A leucine exposed on a helix, with an arginine beside it and acidic residues on the following turns, lay at the heart of the site examined here. The target was an antibiotic biosynthesis monooxygenase from Exiguobacterium, and the binder was a helical minibinder of 91 residues. All structures and binding effects described here were predicted by computation, and none is an experimental result.

Target sequence: MPSKLFITFGSGNFVDQIRSRDAQIRAAGGNGEALLWIETDGKSPFQSGNSYTLLETRGNFDEKGTIFYWSIPADQNSGDLFIHQVMSDPKVLGAEYGSFQALRIARVERATDLVLLIQFKDEGDASRYAKSVERLTVDQYAEEAGKSFAPSPIMKRYQLVPPLH

Starting binder sequence: DMVEAVEKLLTQPKNIRFLVMAFVEEVVGEYVEESKVQEFQQKIRSNPKLSNEEVLELAEKFAEEKVKDEEIKEELLKFVEKGRKVVEENQ

Computed backbone of the complex, before any changes:
């Protein structure tokens, strides 16, 4: 199983060009931007973006659905608490909304900030989760992990882009 | 419904700060310029010593001064009043 996660953001115009570099690159779009990522033990295929060490892996990403992306400022201890809080409570991960298809938590290389990715295959389930107490609770945990005056946590959602082939 | 979701979490004074910020961003943010929402959020985040009453007062002023849509203004003011009751009930 891969130990590294690489994420970059791009415009929709360049998604197919970027993901042609490796068939394992996944893409999702929303609000005029694209989220692209790959899990690998090798080098990043991206010219920009972030590199992460994978900490939690559940399920396998599917070709369709919605991906929720959180960027979570945290130090080591508050990040570890965040991971514990979300992984110990299946409800906040969407168990009542048909269960997630895939989940990843990763830490920025040479830093302590986290990323959380959750994919829902069914778009109706994703829409209900997006407007739920459970999703807000993940946001609350993310806010608690951060410090005053630090960059705020970010949550965004994106729709999976069909594979090139 | 985001209003329902935020209100369900509004049960203890310790949650008021987060929930005020969440309400303004998630409910009000579709009706107000993003820069005004960001200014509100930054004012709360940069002042960690604000009491719950001061946070609620800031939200009330934001509703009155920055929110033009009357229905959304009234939703935020209702939320502020519910927050004040939570403070009172836990004194």
């Amino acid at each position: 199983m891969p130990s590294k996660l690489f994420i970059t953001f791009g415009s929709g115009n360049f998604v197919d060009q970027i993901r042609s570099r490796d068939a394992q690159i996944r893409a999702a779009g929303g609000n005029g931007e694209a989220l692209l990522w790959i899990e690998t033990d090798g080098k990043s295929p991206f010219q920009s973006g972030n590199s992460y060490t994978l900490l939690e892996t559940r399920g396998n990403f599917d070709e369709k659905g919605t991906i929720f992306y959180w960027s979570i400022p945290a130090d080591q201890n508050s990040g570890d608490l965040f991971i514990h809080q979300v992984m110990s409570d299946p409800k906040v991960l969407g168990a009542e909304y048909g269960s997630f298809q895939a989940l990843r938590i990763a830490r920025v290389e040479r830093a302590t900030d986290l990323v959380l990715l959750i994919q829902f295959k069914d778009e109706g389930d994703a829409s209900r989760y997006a407007k739920s107490v459970e999703r807000l609770t993940v946001d609350q945990y993310a806010e608690e992990a951060g410090k005053s005056f630090a960059p705020s946590p970010i949550m965004k959602r994106y729709q999976l882009v069909p594979p090139l082939h | 419904d985001m209003v329902e979701a935020v209100e369900k979490l509004l049960t203890q004074p310790k949650n008021i700060r987060f929930l005020v910020m969440a309400f303004v961003e998630e409910v009000v943010g579709e009706y107000v310029e993003e820069s005004k929402v960001q200014e509100f959020q930054q004012k709360i985040r940069s002042n960690p010593k604000l009491s719950n009453e001061e946070v609620l007062e800031l939200a009330e002023k934001f509703a009155e001064e920055k929110v033009k849509d009357e229905e959304i203004k009234e939703e935020l003011l209702k939320f502020v009043e519910k927050g004040r009751k939570v403070v009172e009930e836990n004194q």

Every mutation was made in the binder, and all residues numbered 130 or higher belong to the target. In the starting model, helix 1 of the binder covered a nonpolar patch, with Met2 against the target's Lys131 and Leu136, Ala5 and Lys8 against Val133, and Leu9 spanning Val133 and Leu136. From helix 2, Asn15 hydrogen-bonded to Gln140, Phe18 lay across Asp139, Gln140 and Glu143, and Glu26 formed a salt bridge with Arg135. Arg45 of helix 3 paired with Glu143. Each variant was built on and compared with the baseline, the best design up to that point.

The helix 2 mutation p.Phe18Trp ranked far worse than the starting design. Phenylalanine had rested on Asp139, Gln140 and Glu143, whereas the tryptophan variant could not be placed reliably on the target. The larger indole may have fitted poorly, but there were no dependable contacts from which to judge.

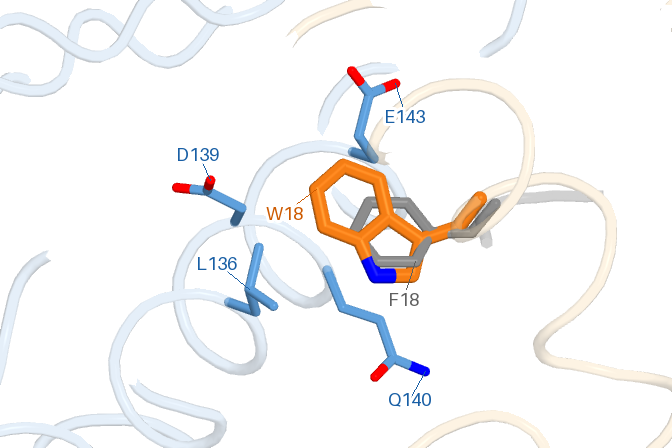
Close-up of p.Phe18Trp, with the old side chain in gray, the new one in orange, and target residues Leu136, Asp139, Gln140 and Glu143 in blue. The close-ups each come from a single predicted structure, whose polar contacts are dashed; the text counts only contacts that most of the models share.

In helix 3, p.Ser46Asn scored level with the baseline. Neither serine nor asparagine made a persistent contact with the target, so this exchange of small polar residues probably had little to act on. Serine was retained.

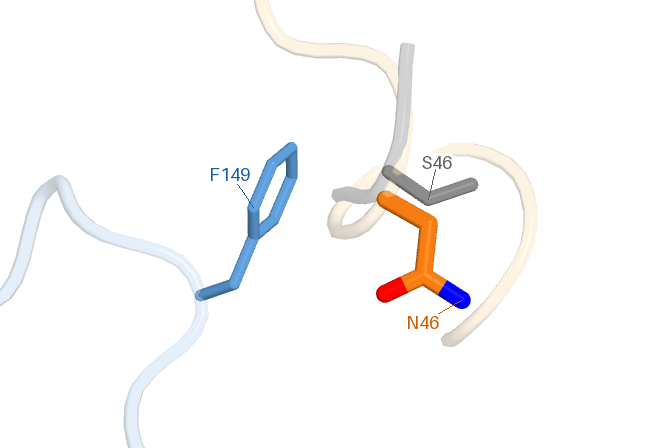
The site of p.Ser46Asn, shown with target residue Phe149.

With p.Leu9Arg, in helix 1, the modelled interaction became much weaker. Arginine kept leucine's contact with Leu136 and hydrogen-bonded to Thr137 and Gln140, but it left Val133, and the binder shifted. Met2 lost Leu136, Lys8 lost Val133, and Asn15 lost its bond to Gln140. A new hydrogen bond from Arg17 to Ser152 and packing of Pro48 on Ala150 evidently did not compensate, which suggested that a charged group was ill suited to this nonpolar patch.

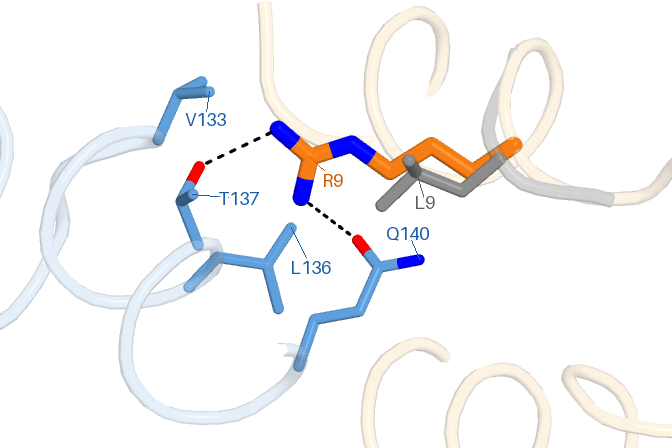
View of p.Leu9Arg with the old binder laid onto the new pose, showing target residues Val133, Leu136, Thr137 and Gln140.

The variant carrying p.Ala22Lys in helix 2 scored above the baseline. Alanine had only grazed Leu136, while lysine lay against Leu136 and Asp139 and formed a salt bridge with the latter. Its hydrocarbon stem and charged tip seemed to match this pair of neighbors well enough to outweigh the nearby positive charge of Arg135. Lys22 was carried forward.

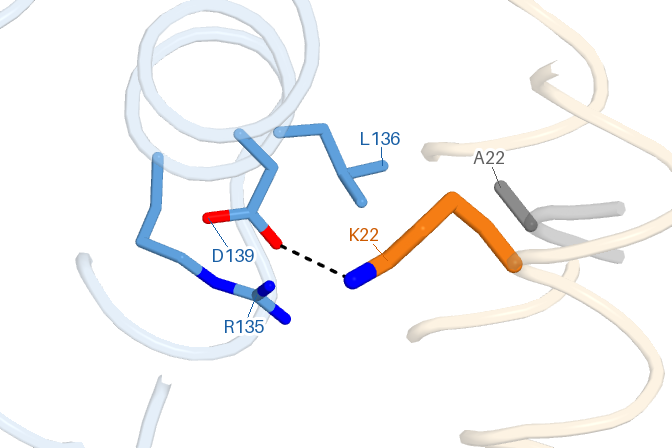
The mutation p.Ala22Lys beside target residues Arg135, Leu136 and Asp139.

One turn further along helix 2, p.Glu26Leu scored far below the new baseline. Glutamate had paired with Arg135, despite sitting near the like-charged Asp139. Leucine merely brushed Arg135 and Leu136, and Lys22 lost its contact with Leu136. The salt bridge was apparently worth much more than any relief from repulsion.

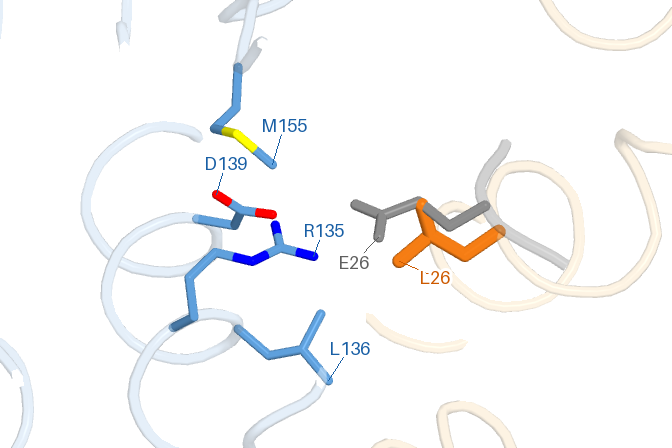
Target residues Arg135, Leu136, Asp139 and Met155 around p.Glu26Leu.

Introducing p.Lys8Val into helix 1 left the ranking essentially unchanged. Valine touched Val133 as lysine had, suggesting that this contact needed some hydrocarbon surface but no charge. The baseline kept Lys8.

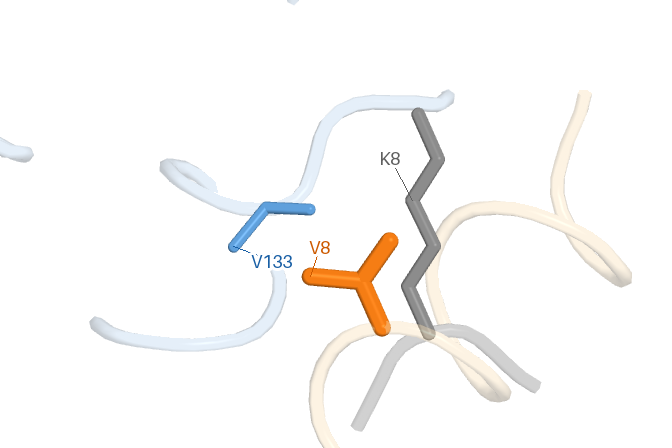
Close-up of p.Lys8Val with target residue Val133.

The loop mutation p.Pro48Tyr ranked about the same as the baseline. Proline had leaned on Phe149 in the baseline model, and tyrosine leaned on Ser148 instead. One peripheral contact appeared to have been traded for another of similar value, and the mutation was not adopted.

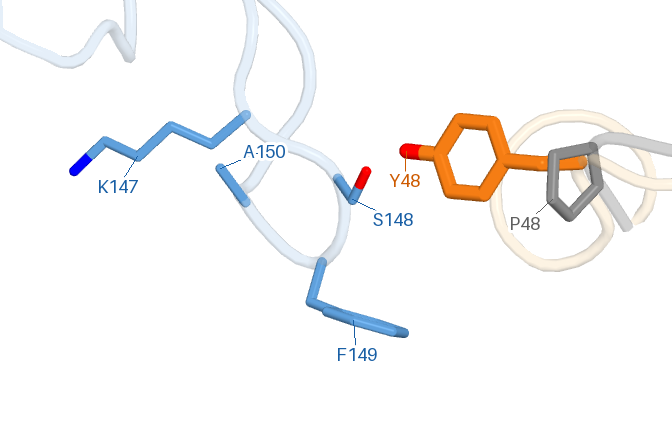
The site of p.Pro48Tyr with target residues Lys147, Ser148, Phe149 and Ala150.

After p.Asn15Gly, in helix 2, the modelled interaction was about as strong as before. Asparagine's hydrogen bond to Gln140 disappeared, and glycine made only glancing contact with that residue. The bond probably contributed little, as is common when polar groups can bond equally well to water. Asn15 stayed in the baseline.

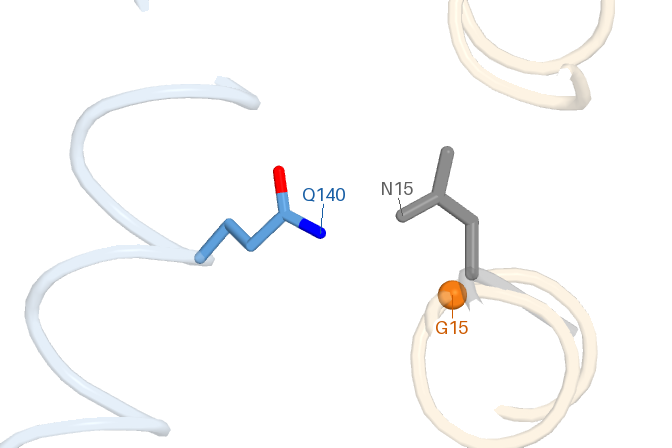
View of p.Asn15Gly and target residue Gln140.

In helix 1, p.Leu9Met made the modelled interaction stronger. Methionine lay against Val133 and Leu136, just as leucine had, so the contacts alone did not explain the gain. Its unbranched, flexible side chain may have settled more closely onto the patch while preserving the nonpolar character that arginine lacked. Met9 joined Lys22 in the baseline.

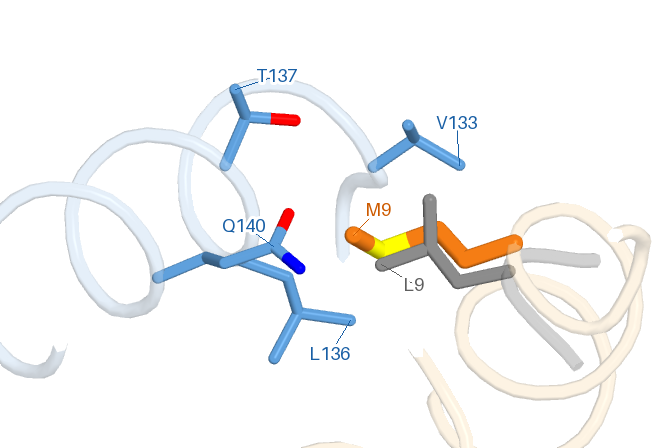
The mutation p.Leu9Met with target residues Val133, Leu136, Thr137 and Gln140.

The variant with p.Glu26Phe ranked far worse than this baseline. Phenylalanine reached Leu136 but could not replace glutamate's salt bridge with Arg135. Lys22 was no longer close to the like charge of Arg135, yet neither this nor the new packing made up the deficit. As with leucine at this position, the missing charge pair was the likeliest cause.

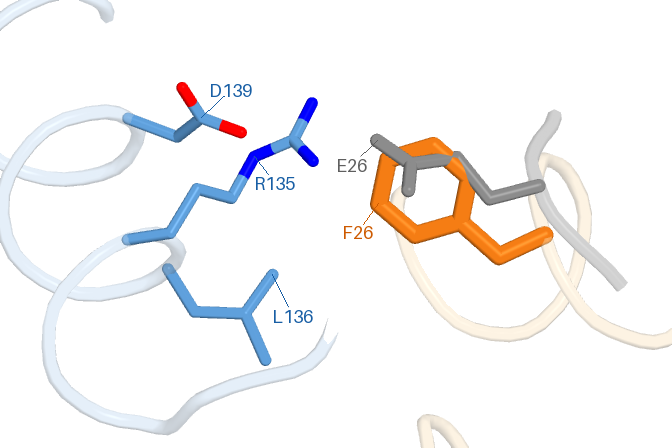
Close-up of p.Glu26Phe with target residues Arg135, Leu136 and Asp139.

In helix 3, p.Arg45Lys scored on a par with the baseline. Arginine in that model formed a salt bridge with Glu143 and both hydrogen-bonded to and rested against Ser152. Lysine preserved the polar interactions and gave up only the packing, so either long cationic side chain seemed adequate in this setting. Arg45 was kept.

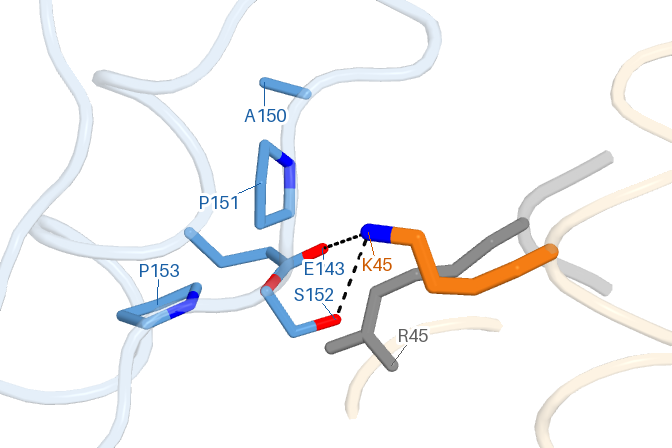
Target residues Glu143, Ala150, Pro151, Ser152 and Pro153 around p.Arg45Lys.

Near the start of helix 1, p.Met2Tyr made no appreciable difference to the ranking. Tyrosine took over methionine's contacts with Lys131 and Leu136, and elsewhere Met21 came to lie against Glu143. An aromatic ring apparently covered this surface about as well as methionine, which remained in the baseline.

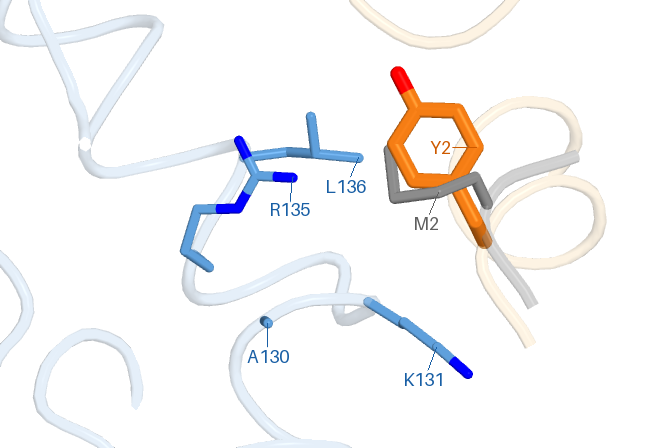
View of p.Met2Tyr with target residues Ala130, Lys131, Arg135 and Leu136.

The helix 3 mutation p.Gln41Lys ranked better than the baseline. Glutamine had had no lasting partner on the target, whereas the longer lysine hydrogen-bonded to Ser152. Arg45 gave up its own bond to Ser152 and engaged the backbone of Gly146 and Phe149, while Met21 gained contact with Glu143 and Ala5 left Val133. The benefit may have come from this broader hold on the target's loop as much as from the lysine's own bond. Lys41 was carried forward with Met9 and Lys22.

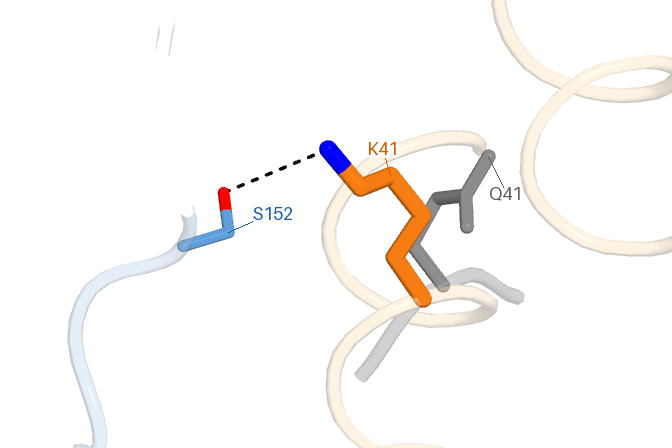
Close-up of p.Gln41Lys with target residue Ser152.

With p.Met2Glu, the design scored far below the updated baseline. Glutamate still touched Lys131, without forming a salt bridge, but lost methionine's contact with Leu136. Ala5 returned to Val133, and Arg45 lost its bonds to the backbone of Gly146 and Phe149. Since tyrosine had been tolerated, position 2 seemed to need enough nonpolar bulk to cover Leu136, which a carboxylate would supply poorly.

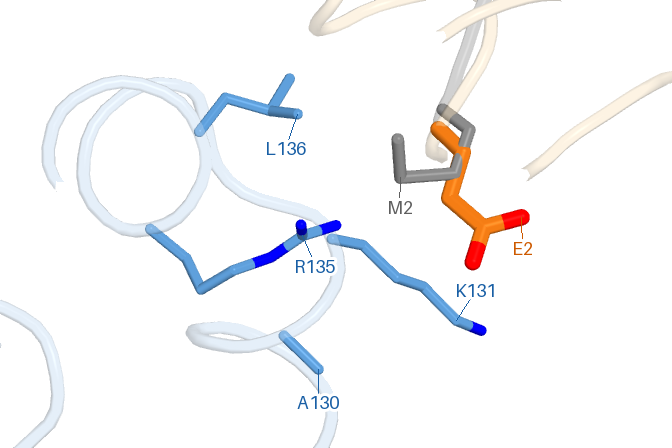
The site of p.Met2Glu with target residues Ala130, Lys131, Arg135 and Leu136.

The charge reversal p.Glu26Lys made the modelled interaction far weaker. The salt bridge with Arg135 was gone, and lysine found no stable partner, not even the nearby Asp139. Met2 lost Lys131, Ala5 regained Val133, and Arg45 exchanged its backbone bonds at Gly146 and Phe149 for bonding at Lys147. Aliphatic, aromatic and basic replacements had all fared badly, pointing to a need for negative charge opposite Arg135.

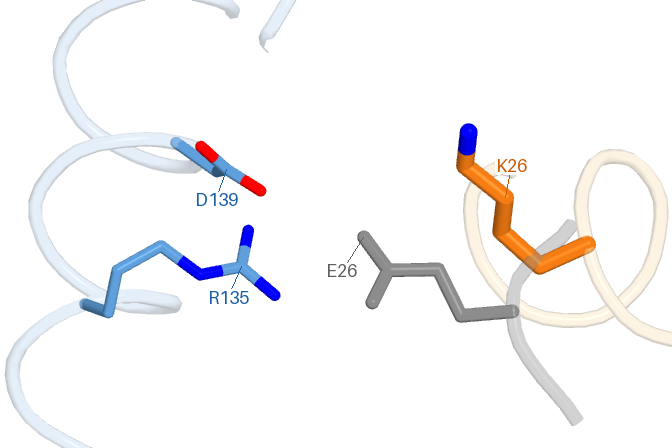
The mutation p.Glu26Lys with target residues Arg135 and Asp139.

The variant bearing p.Phe18Tyr ranked worse than the baseline. The ring stayed on Asp139, Gln140 and Glu143, and tyrosine added hydrogen bonds to the backbone of Leu136 and Gln140. However, Met21 parted from Glu143, and Arg45 from the backbone of Gly146 and Phe149. Accommodating the hydroxyl may have disturbed the surrounding fit by more than the new bonds repaid.

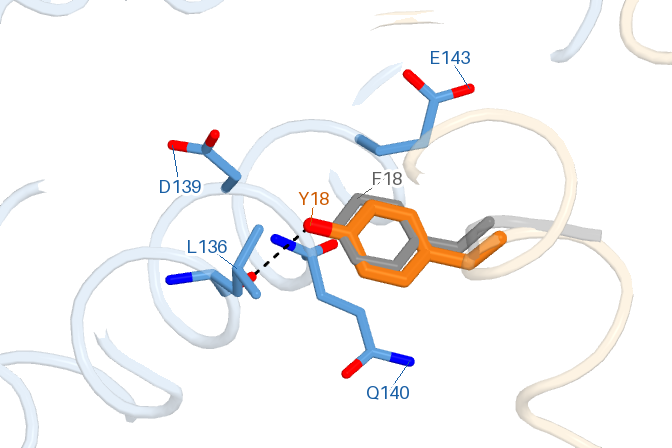
View of p.Phe18Tyr with target residues Leu136, Asp139, Gln140 and Glu143.

Tested on the baseline containing Met9, Lys22 and Lys41, p.Phe18Trp scored far below it. This time the complex could be modelled, with tryptophan on the same target residues as phenylalanine. Ala5 gained contact with Val133 and Arg45 bonded to Ser152, but Met21 lost Glu143, Lys22 no longer lay against Asp139, and Arg45 lost its bond to Gly146. The penalty grew from tyrosine to tryptophan, consistent with limited room at position 18.

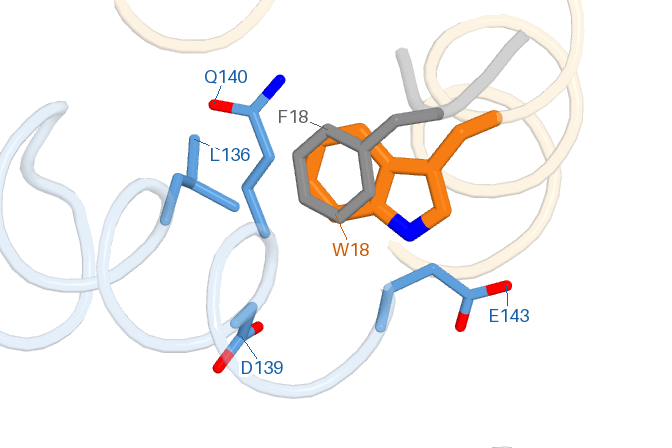
Close-up of p.Phe18Trp with target residues Leu136, Asp139, Gln140 and Glu143.

The best design overall combined p.Leu9Met, p.Ala22Lys and p.Gln41Lys. It ranked far better than the starting design, and its interface was predicted with confidence. In its final model, Ala5 rested on Ser132, and both Gln42 and Arg45 also hydrogen-bonded to the backbone of Ala150.

Final binder sequence: DMVEAVEKMLTQPKNIRFLVMKFVEEVVGEYVEESKVQEFKQKIRSNPKLSNEEVLELAEKFAEEKVKDEEIKEELLKFVEKGRKVVEENQ

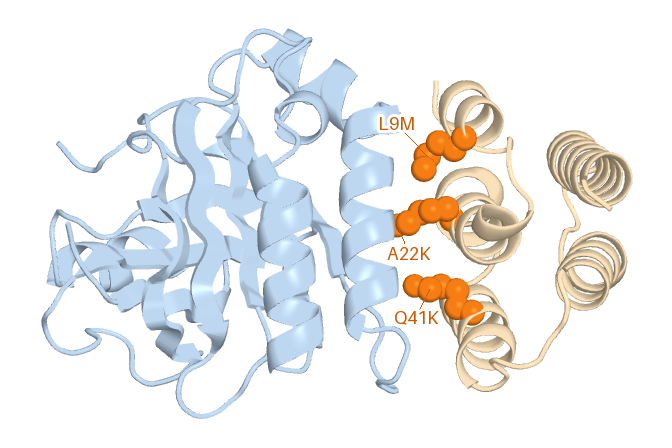
The whole final complex, with the target in pale blue, the binder in pale orange, and the side chains that differ from the start as orange spheres.

Taken together, the predictions favored nonpolar cover for the target's Val133 and Leu136, with methionine at binder position 9 and methionine or tyrosine at position 2. They preferred phenylalanine at position 18, lying over Asp139, Gln140 and Glu143. Around this core they favored charges matched to individual partners: Glu26 to Arg135, Lys22 to Asp139, and arginine or lysine at position 45 to Glu143, with Lys41 reaching Ser152 in the target's loop. Positions 8, 15, 46 and 48 were indifferent to the single substitution tried at each. The predicted changes to avoid were charged residues on the nonpolar patch, as with glutamate at position 2 or arginine at position 9, an aromatic side chain larger than phenylalanine at position 18, and loss of the acidic residue at position 26.